Side-chain swaps in a minibinder against a bacterial peroxiredoxin

The target was a bacterial thioredoxin-dependent peroxiredoxin.

Target sequence: MQIRSVSSTGRVRRGNRAATAQRAVEPTLRPGDRAPQFALPDADMEMFELAAALRSNHVVLYFYPRANTPGCTRQAADFTDREGDFAALGCVVVGVSPDDCLTLADFRDEHGLSVRLLSDEDSEICRLYDVWRKKEVDGFSKMAVLRSTFVIDRDGVVRHALYDVNPRGHAAEVLELVRAMDARNTHNGNR

Starting binder sequence: DLEEMLRAYQRFDRRHERMYRRVERELARSRDPRRRAKLQQQLRKIADFLEELEEKIAEFEAALA

All structures and outcomes here were computed predictions, and none was checked by experiment.

1. The first candidate changed aspartate 48 to arginine in the binder's second helix, and ranked higher than the starting design. Neither side chain held a steady contact with the target, though the binder shifted position. Replacing a negative charge with a positive one may have suited this acidic surface, but no direct interaction explained the gain. With Arg48, this candidate became the reference, the best design so far and the basis for further swaps.

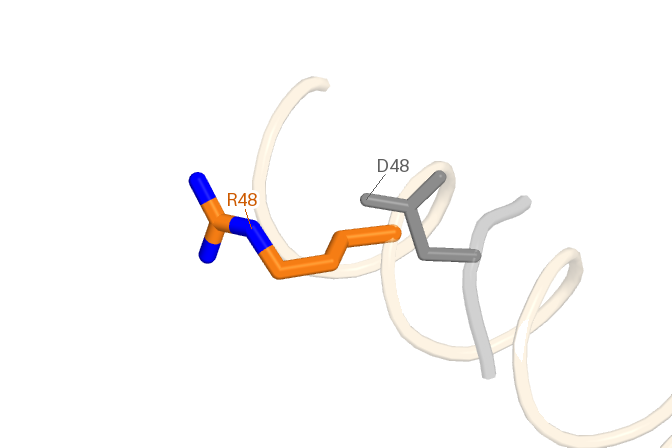
Aspartate 48 to arginine, with the old side chain gray and the new one orange; target residues, blue in these close-ups, are too distant to be drawn here. Throughout, dashed lines are the polar contacts of just the one model drawn; the text follows the consensus of the predictions, so the two can differ.

2. Swapping arginine 15 to alanine in the first helix left the ranking about the same. Arg15 had packed and formed salt bridges with the target's Glu121 and Asp122, whereas alanine only grazed Glu121. The binder moved, and its Phe12 picked up the target's Ala39. Either those salt bridges were worth little, as exposed ones often are, or the new packing compensated. The reference kept Arg15.

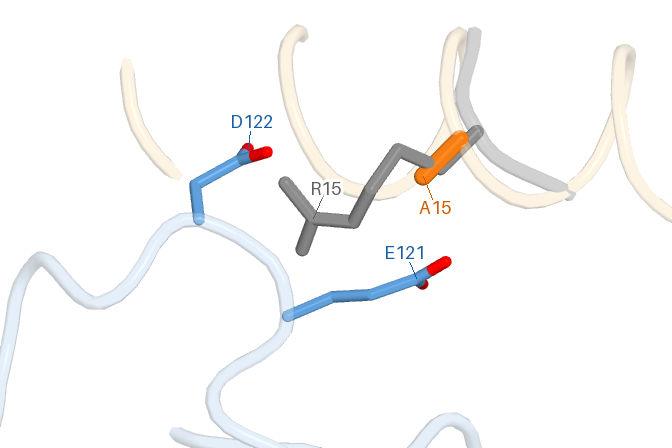
Arginine 15 to alanine, with target Glu121 and Asp122.

3. With glutamate 3 changed to leucine, near the start of the first helix, the candidate ranked level with the reference. Neither residue engaged the target steadily. The binder's Phe12 again reached the target's Ala39 in a shifted pose, with no evident benefit, and the swap was set aside.

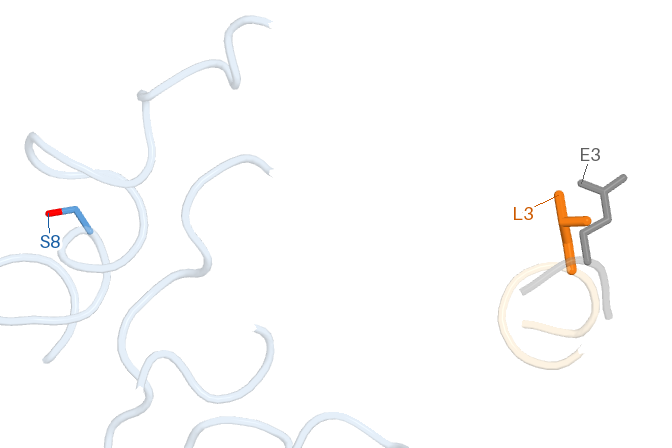
Glutamate 3 to leucine, with target Ser8.

4. Next door, glutamate 4 to isoleucine made no real difference to the ranking. The pose moved, but the hydrophobic side chain found no lasting partner, any more than the acid had. Glu4 stayed.

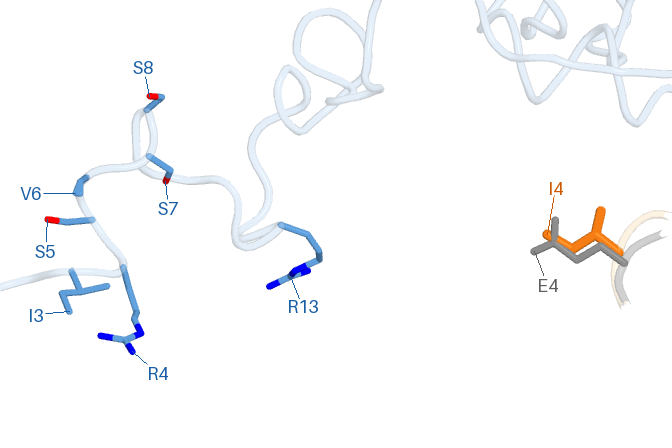
Glutamate 4 to isoleucine, with target Ile3 through Ser8 and Arg13.

5. Phenylalanine 49 to tyrosine and glutamate 52 to aspartate, both in the second helix, were together predicted to destabilize the complex severely. Tyr49 still lay against the target's Pro41, Met45 and Met47, as Phe49 had, while the shorter Asp52 gave up a faint touch on Met45. The binder shifted, and its Arg11 lost a salt bridge to the target's Asp122. A hydroxyl could be costly to bury on such a nonpolar patch, but the two swaps were not separated. Both were dropped.

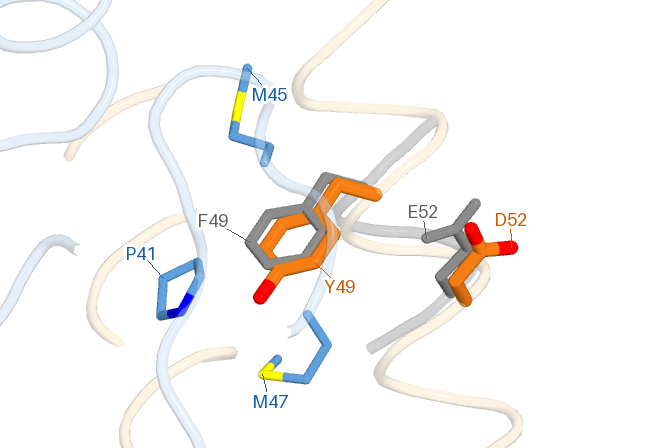
Phenylalanine 49 to tyrosine and glutamate 52 to aspartate, with target Pro41, Met45 and Met47.

6. A candidate combining alanine 8 to threonine in the first helix with lysine 38 to arginine in the second ranked lower. Thr8 just brushed the target's Glu124, where alanine had made no steady contact. Arg38 kept the charge of lysine but, in the altered pose, not its salt bridge to the target's Asp106. That loss may have mattered, as may threonine's poorer fit to a helix. Neither swap was kept.

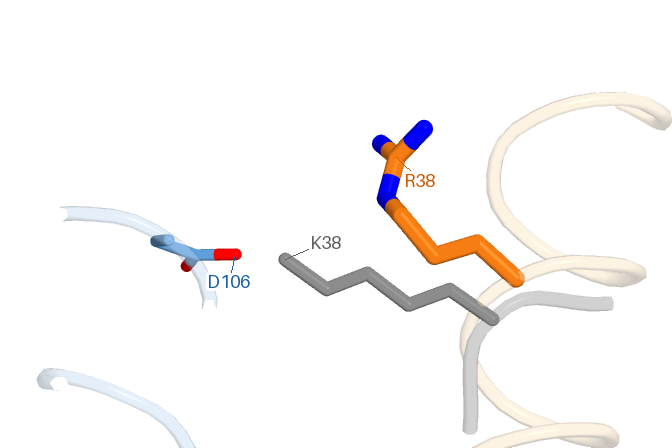
Lysine 38 to arginine, with target Asp106.

7. Aspartate 1 to leucine at the binder's N-terminus, together with arginine 7 to leucine in the first helix, had no appreciable effect on the ranking. Although the pose changed, neither position held on to the target before or after, so the leucines apparently had nothing to bury themselves against. The reference stood.

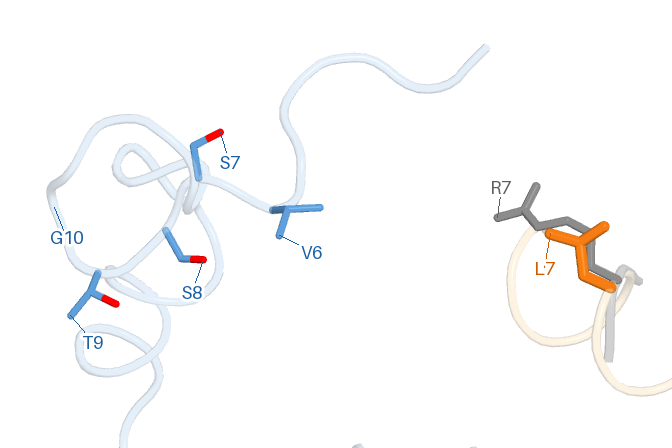
Arginine 7 to leucine, with target Val6 through Gly10.

8. Phenylalanine 49 to glutamate, made alone, was predicted to destabilize the complex drastically. The ring had covered the target's Pro41, Met45 and Met47, and with glutamate there the binder could no longer be placed reliably. A carboxylate is a poor partner for proline and methionine, and the target's acidic residues nearby may have repelled it too. This pointed to Phe49 as a hydrophobic anchor, and it was retained.

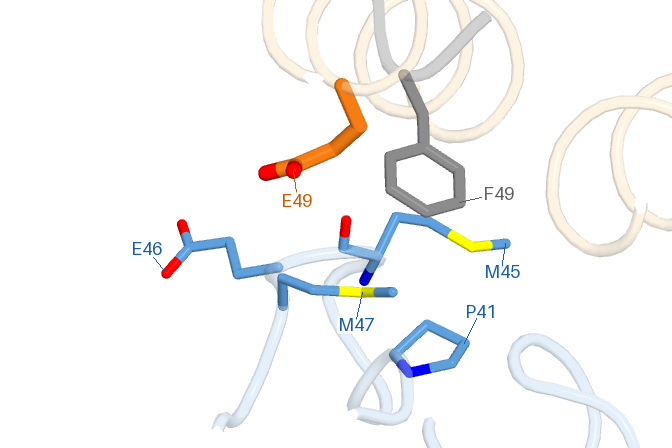
Phenylalanine 49 to glutamate, with target Pro41, Met45, Glu46 and Met47.

9. Arginine 7 to histidine and methionine 19 to lysine, both in the first helix, produced a candidate that ranked far lower. Position 7 still had no steady partner. Met19 had packed against the target's Asp100 and Leu102; Lys19 stayed on Leu102 and formed salt bridges with Asp100 and Glu121. However, the binder moved and its Arg22 lost its own bridge to Asp100. Since position 7 had tolerated leucine, lysine was the likelier cause, perhaps competing with Arg22 while covering Leu102 less well. The pair was discarded.

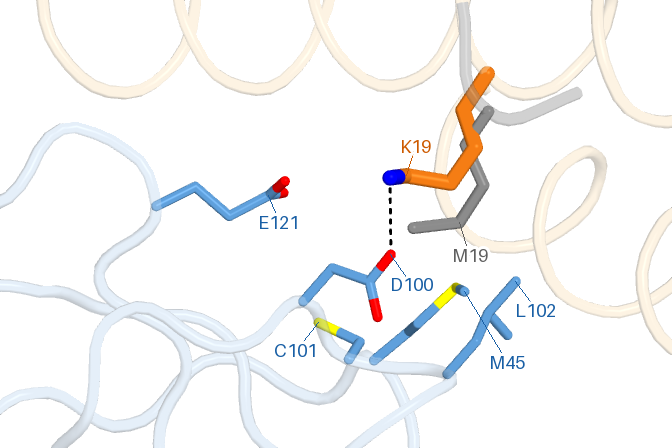
Methionine 19 to lysine, with target Met45, Asp100, Cys101, Leu102 and Glu121.

10. When tyrosine 9 to leucine was paired with arginine 15 to isoleucine, again in the first helix, the ranking fell steeply. In the shifted pose, Leu9 lost the packing that tyrosine had made on the target's Met47. Ile15 rested on the target's Glu121 but could not form salt bridges with it or Asp122. Alanine had given up those bridges harmlessly, so suspicion fell on the missing aromatic ring, though a beta-branched residue at 15 could have contributed. Neither swap went forward.

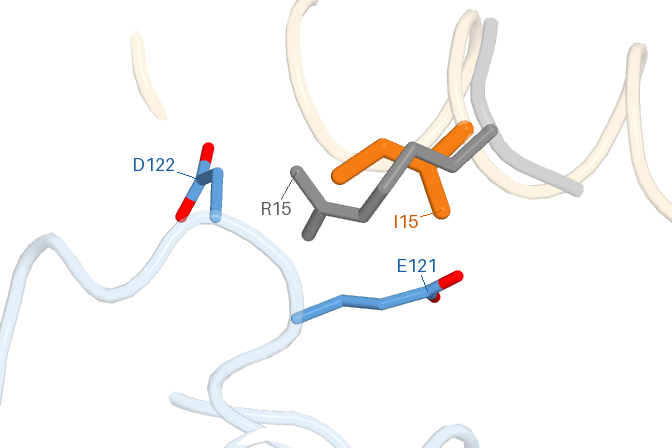
Arginine 15 to isoleucine, with target Glu121 and Asp122.

11. Aspartate 1 to isoleucine ranked about even with the reference. The pose varied, but the terminal residue stayed without a steady partner, as it had with leucine. The swap was not adopted.

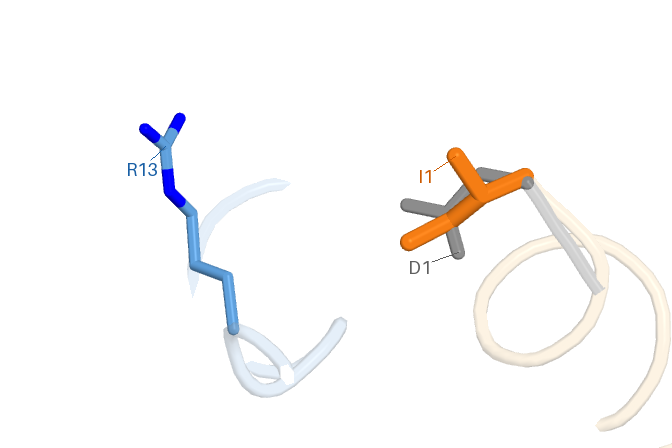
Aspartate 1 to isoleucine, with target Arg13 and the old binder overlaid on the new pose.

12. Late in the second helix, phenylalanine 60 to tyrosine was predicted neither to stabilize nor to destabilize the complex noticeably. The binder shifted, but neither ring made lasting contact with the target, which presumably left the hydroxyl little to disturb. Phe60 remained.

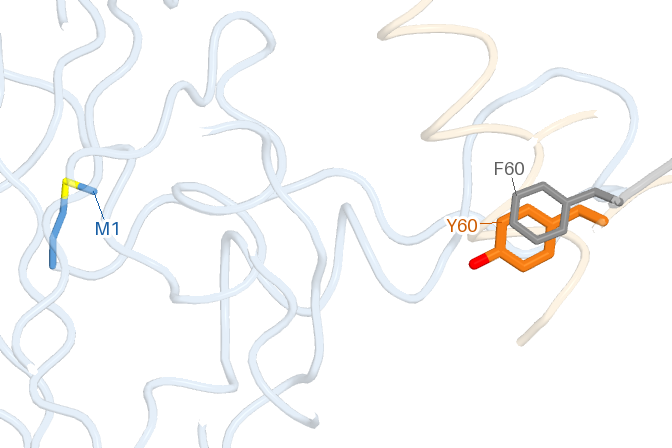
Phenylalanine 60 to tyrosine, with target Met1.

13. Arginine 22 to proline in the first helix and phenylalanine 49 to isoleucine in the second ranked far below the reference. No dependable pose emerged to compare with the old one, in which Arg22 had paired with the target's Asp100 and Phe49 had covered Pro41, Met45 and Met47. Proline tends to break a helix, and isoleucine lacks the broad face of a ring, so either could have been responsible. Both were rejected.

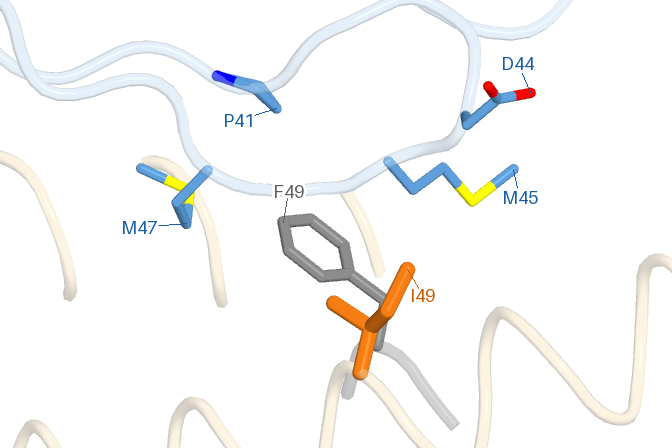
Phenylalanine 49 to isoleucine, with target Pro41, Asp44, Met45 and Met47.

14. Aspartate 1 to glutamate left the ranking essentially unchanged. The longer acid found no steady contact either. A shift brought the binder's Lys45 close to the like-charged Arg108 of the target, at no apparent net cost. The reference kept Asp1.

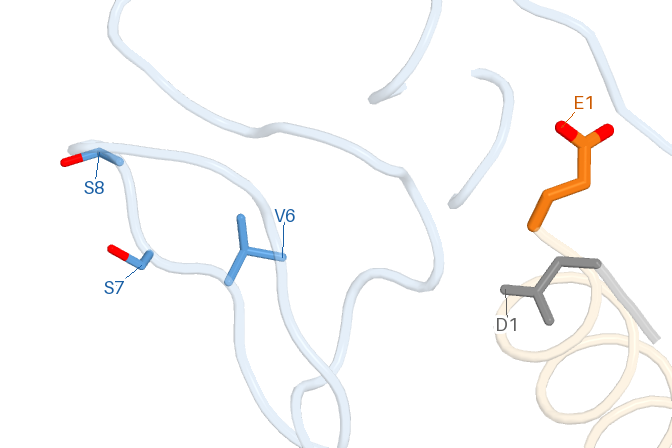
Aspartate 1 to glutamate, with target Val6, Ser7 and Ser8.

15. Methionine 5 to leucine and phenylalanine 12 to glutamine, both in the first helix, were predicted to stabilize the complex. Leu5 packed against the target's Glu49, where methionine had held no contact. Gln12 kept the packing of Phe12 on the target's Pro41 and Met47 but let go of Leu40. As the binder resettled, its Tyr9 gained a hydrogen bond to Glu49 and its Leu53 reached Met47, although its Lys45 came near the target's Arg108. Removing the bulky ring may have let the helices seat better, or Leu5 may have drawn them in; the credit could not be divided. This candidate became the reference.

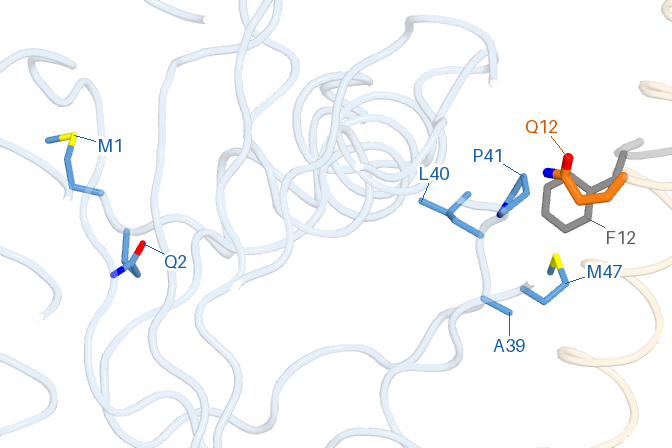
Phenylalanine 12 to glutamine, with target Met1, Gln2, Ala39, Leu40, Pro41 and Met47.

16. Shortening leucine 53 to valine in the second helix gave a candidate that ranked lower than the new reference. Leu53 had packed on the target's Met47, and valine no longer did. The reach of leucine therefore seemed to matter, perhaps along with its stronger preference for helices. Leu53 was kept.

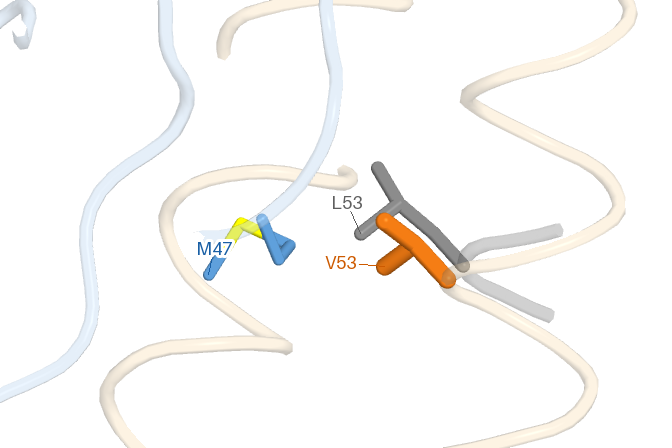
Leucine 53 to valine, with target Met47.

17. Glutamine 12 to alanine with arginine 15 to leucine, in the first helix, ranked much like the reference. Ala12 held the target's Met47 but lost Pro41, which the binder's His16 now contacted. Leu15 packed on the target's Glu121 without the salt bridges to it and Asp122, and the binder's Lys45 gained packing on the target's Asp44. Neighbors may have made up the losses, and Arg15 again looked dispensable. The reference did not change.

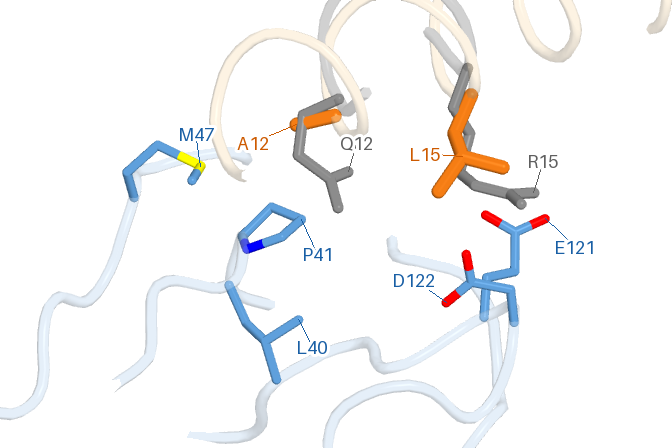
Arginine 15 to leucine and glutamine 12 to alanine, with target Leu40, Pro41, Met47, Glu121 and Asp122.

18. Glutamate 52 to serine, in the second helix, was neutral in the ranking. Serine made no steady contact, ending a close approach between Glu52 and the target's like-charged Glu46, but the binder's His16 lost its packing on the target's Met45. The effects may have cancelled, or both may have been small. The swap was not kept.

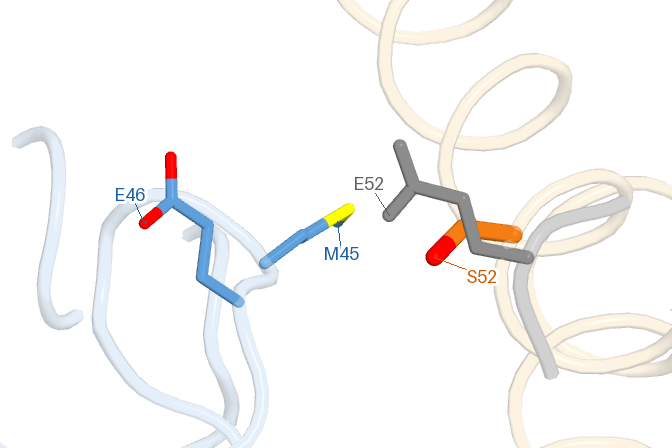
Glutamate 52 to serine, with target Met45 and Glu46.

The best design was thus candidate 15, carrying methionine 5 to leucine, phenylalanine 12 to glutamine and aspartate 48 to arginine. It ranked far higher than the start, with a confidently predicted interface. Arg48, which initially had no steady partner, here formed a salt bridge with the target's Glu46 and a hydrogen bond to the backbone of its Asp44.

Final binder sequence: DLEELLRAYQRQDRRHERMYRRVERELARSRDPRRRAKLQQQLRKIARFLEELEEKIAEFEAALA

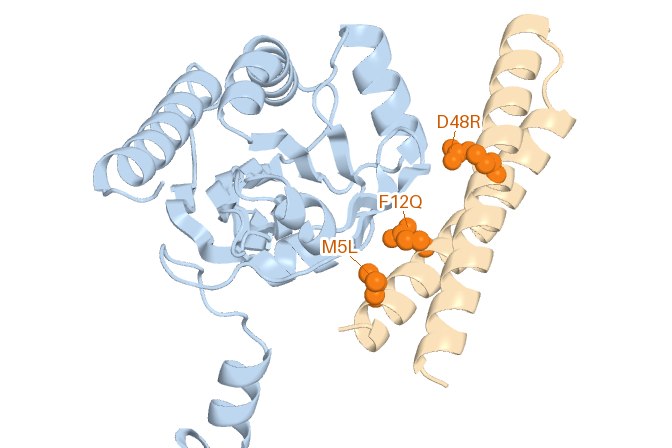
The final complex, with the target pale blue, the binder pale orange and the side chains that differ from the start as orange spheres.

Above all, the predictions favored nonpolar cover for the target's strand residues Pro41, Met45 and Met47. On the binder, that meant phenylalanine at 49 and the reach of leucine at 53, with His16 and Ile46 also lying on Met45. Tyrosine at 9 probably helped, packing on Met47 and hydrogen-bonding to the target's Glu49. Position 12 needed no ring, and glutamine there was favored in combination with leucine at 5.

Around that patch the target was largely acidic, and the predictions preferred arginine to aspartate at binder position 48. With less certainty, they supported keeping Lys38 opposite the target's Asp106, Arg22 opposite Asp100 and the uncharged Met19 on Leu102. Salt bridges were not always rewarded: Arg15 was replaceable, and the candidate that gained bridges through Lys19 ranked far lower. Swaps at binder positions 1, 3, 4 and 60, and leucine at 7, offered no gain. The clearest things to avoid were an acid at 49 and a shortened side chain at 53, while tyrosine or isoleucine at 49, leucine at 9 and proline at 22 were suspect from paired swaps alone.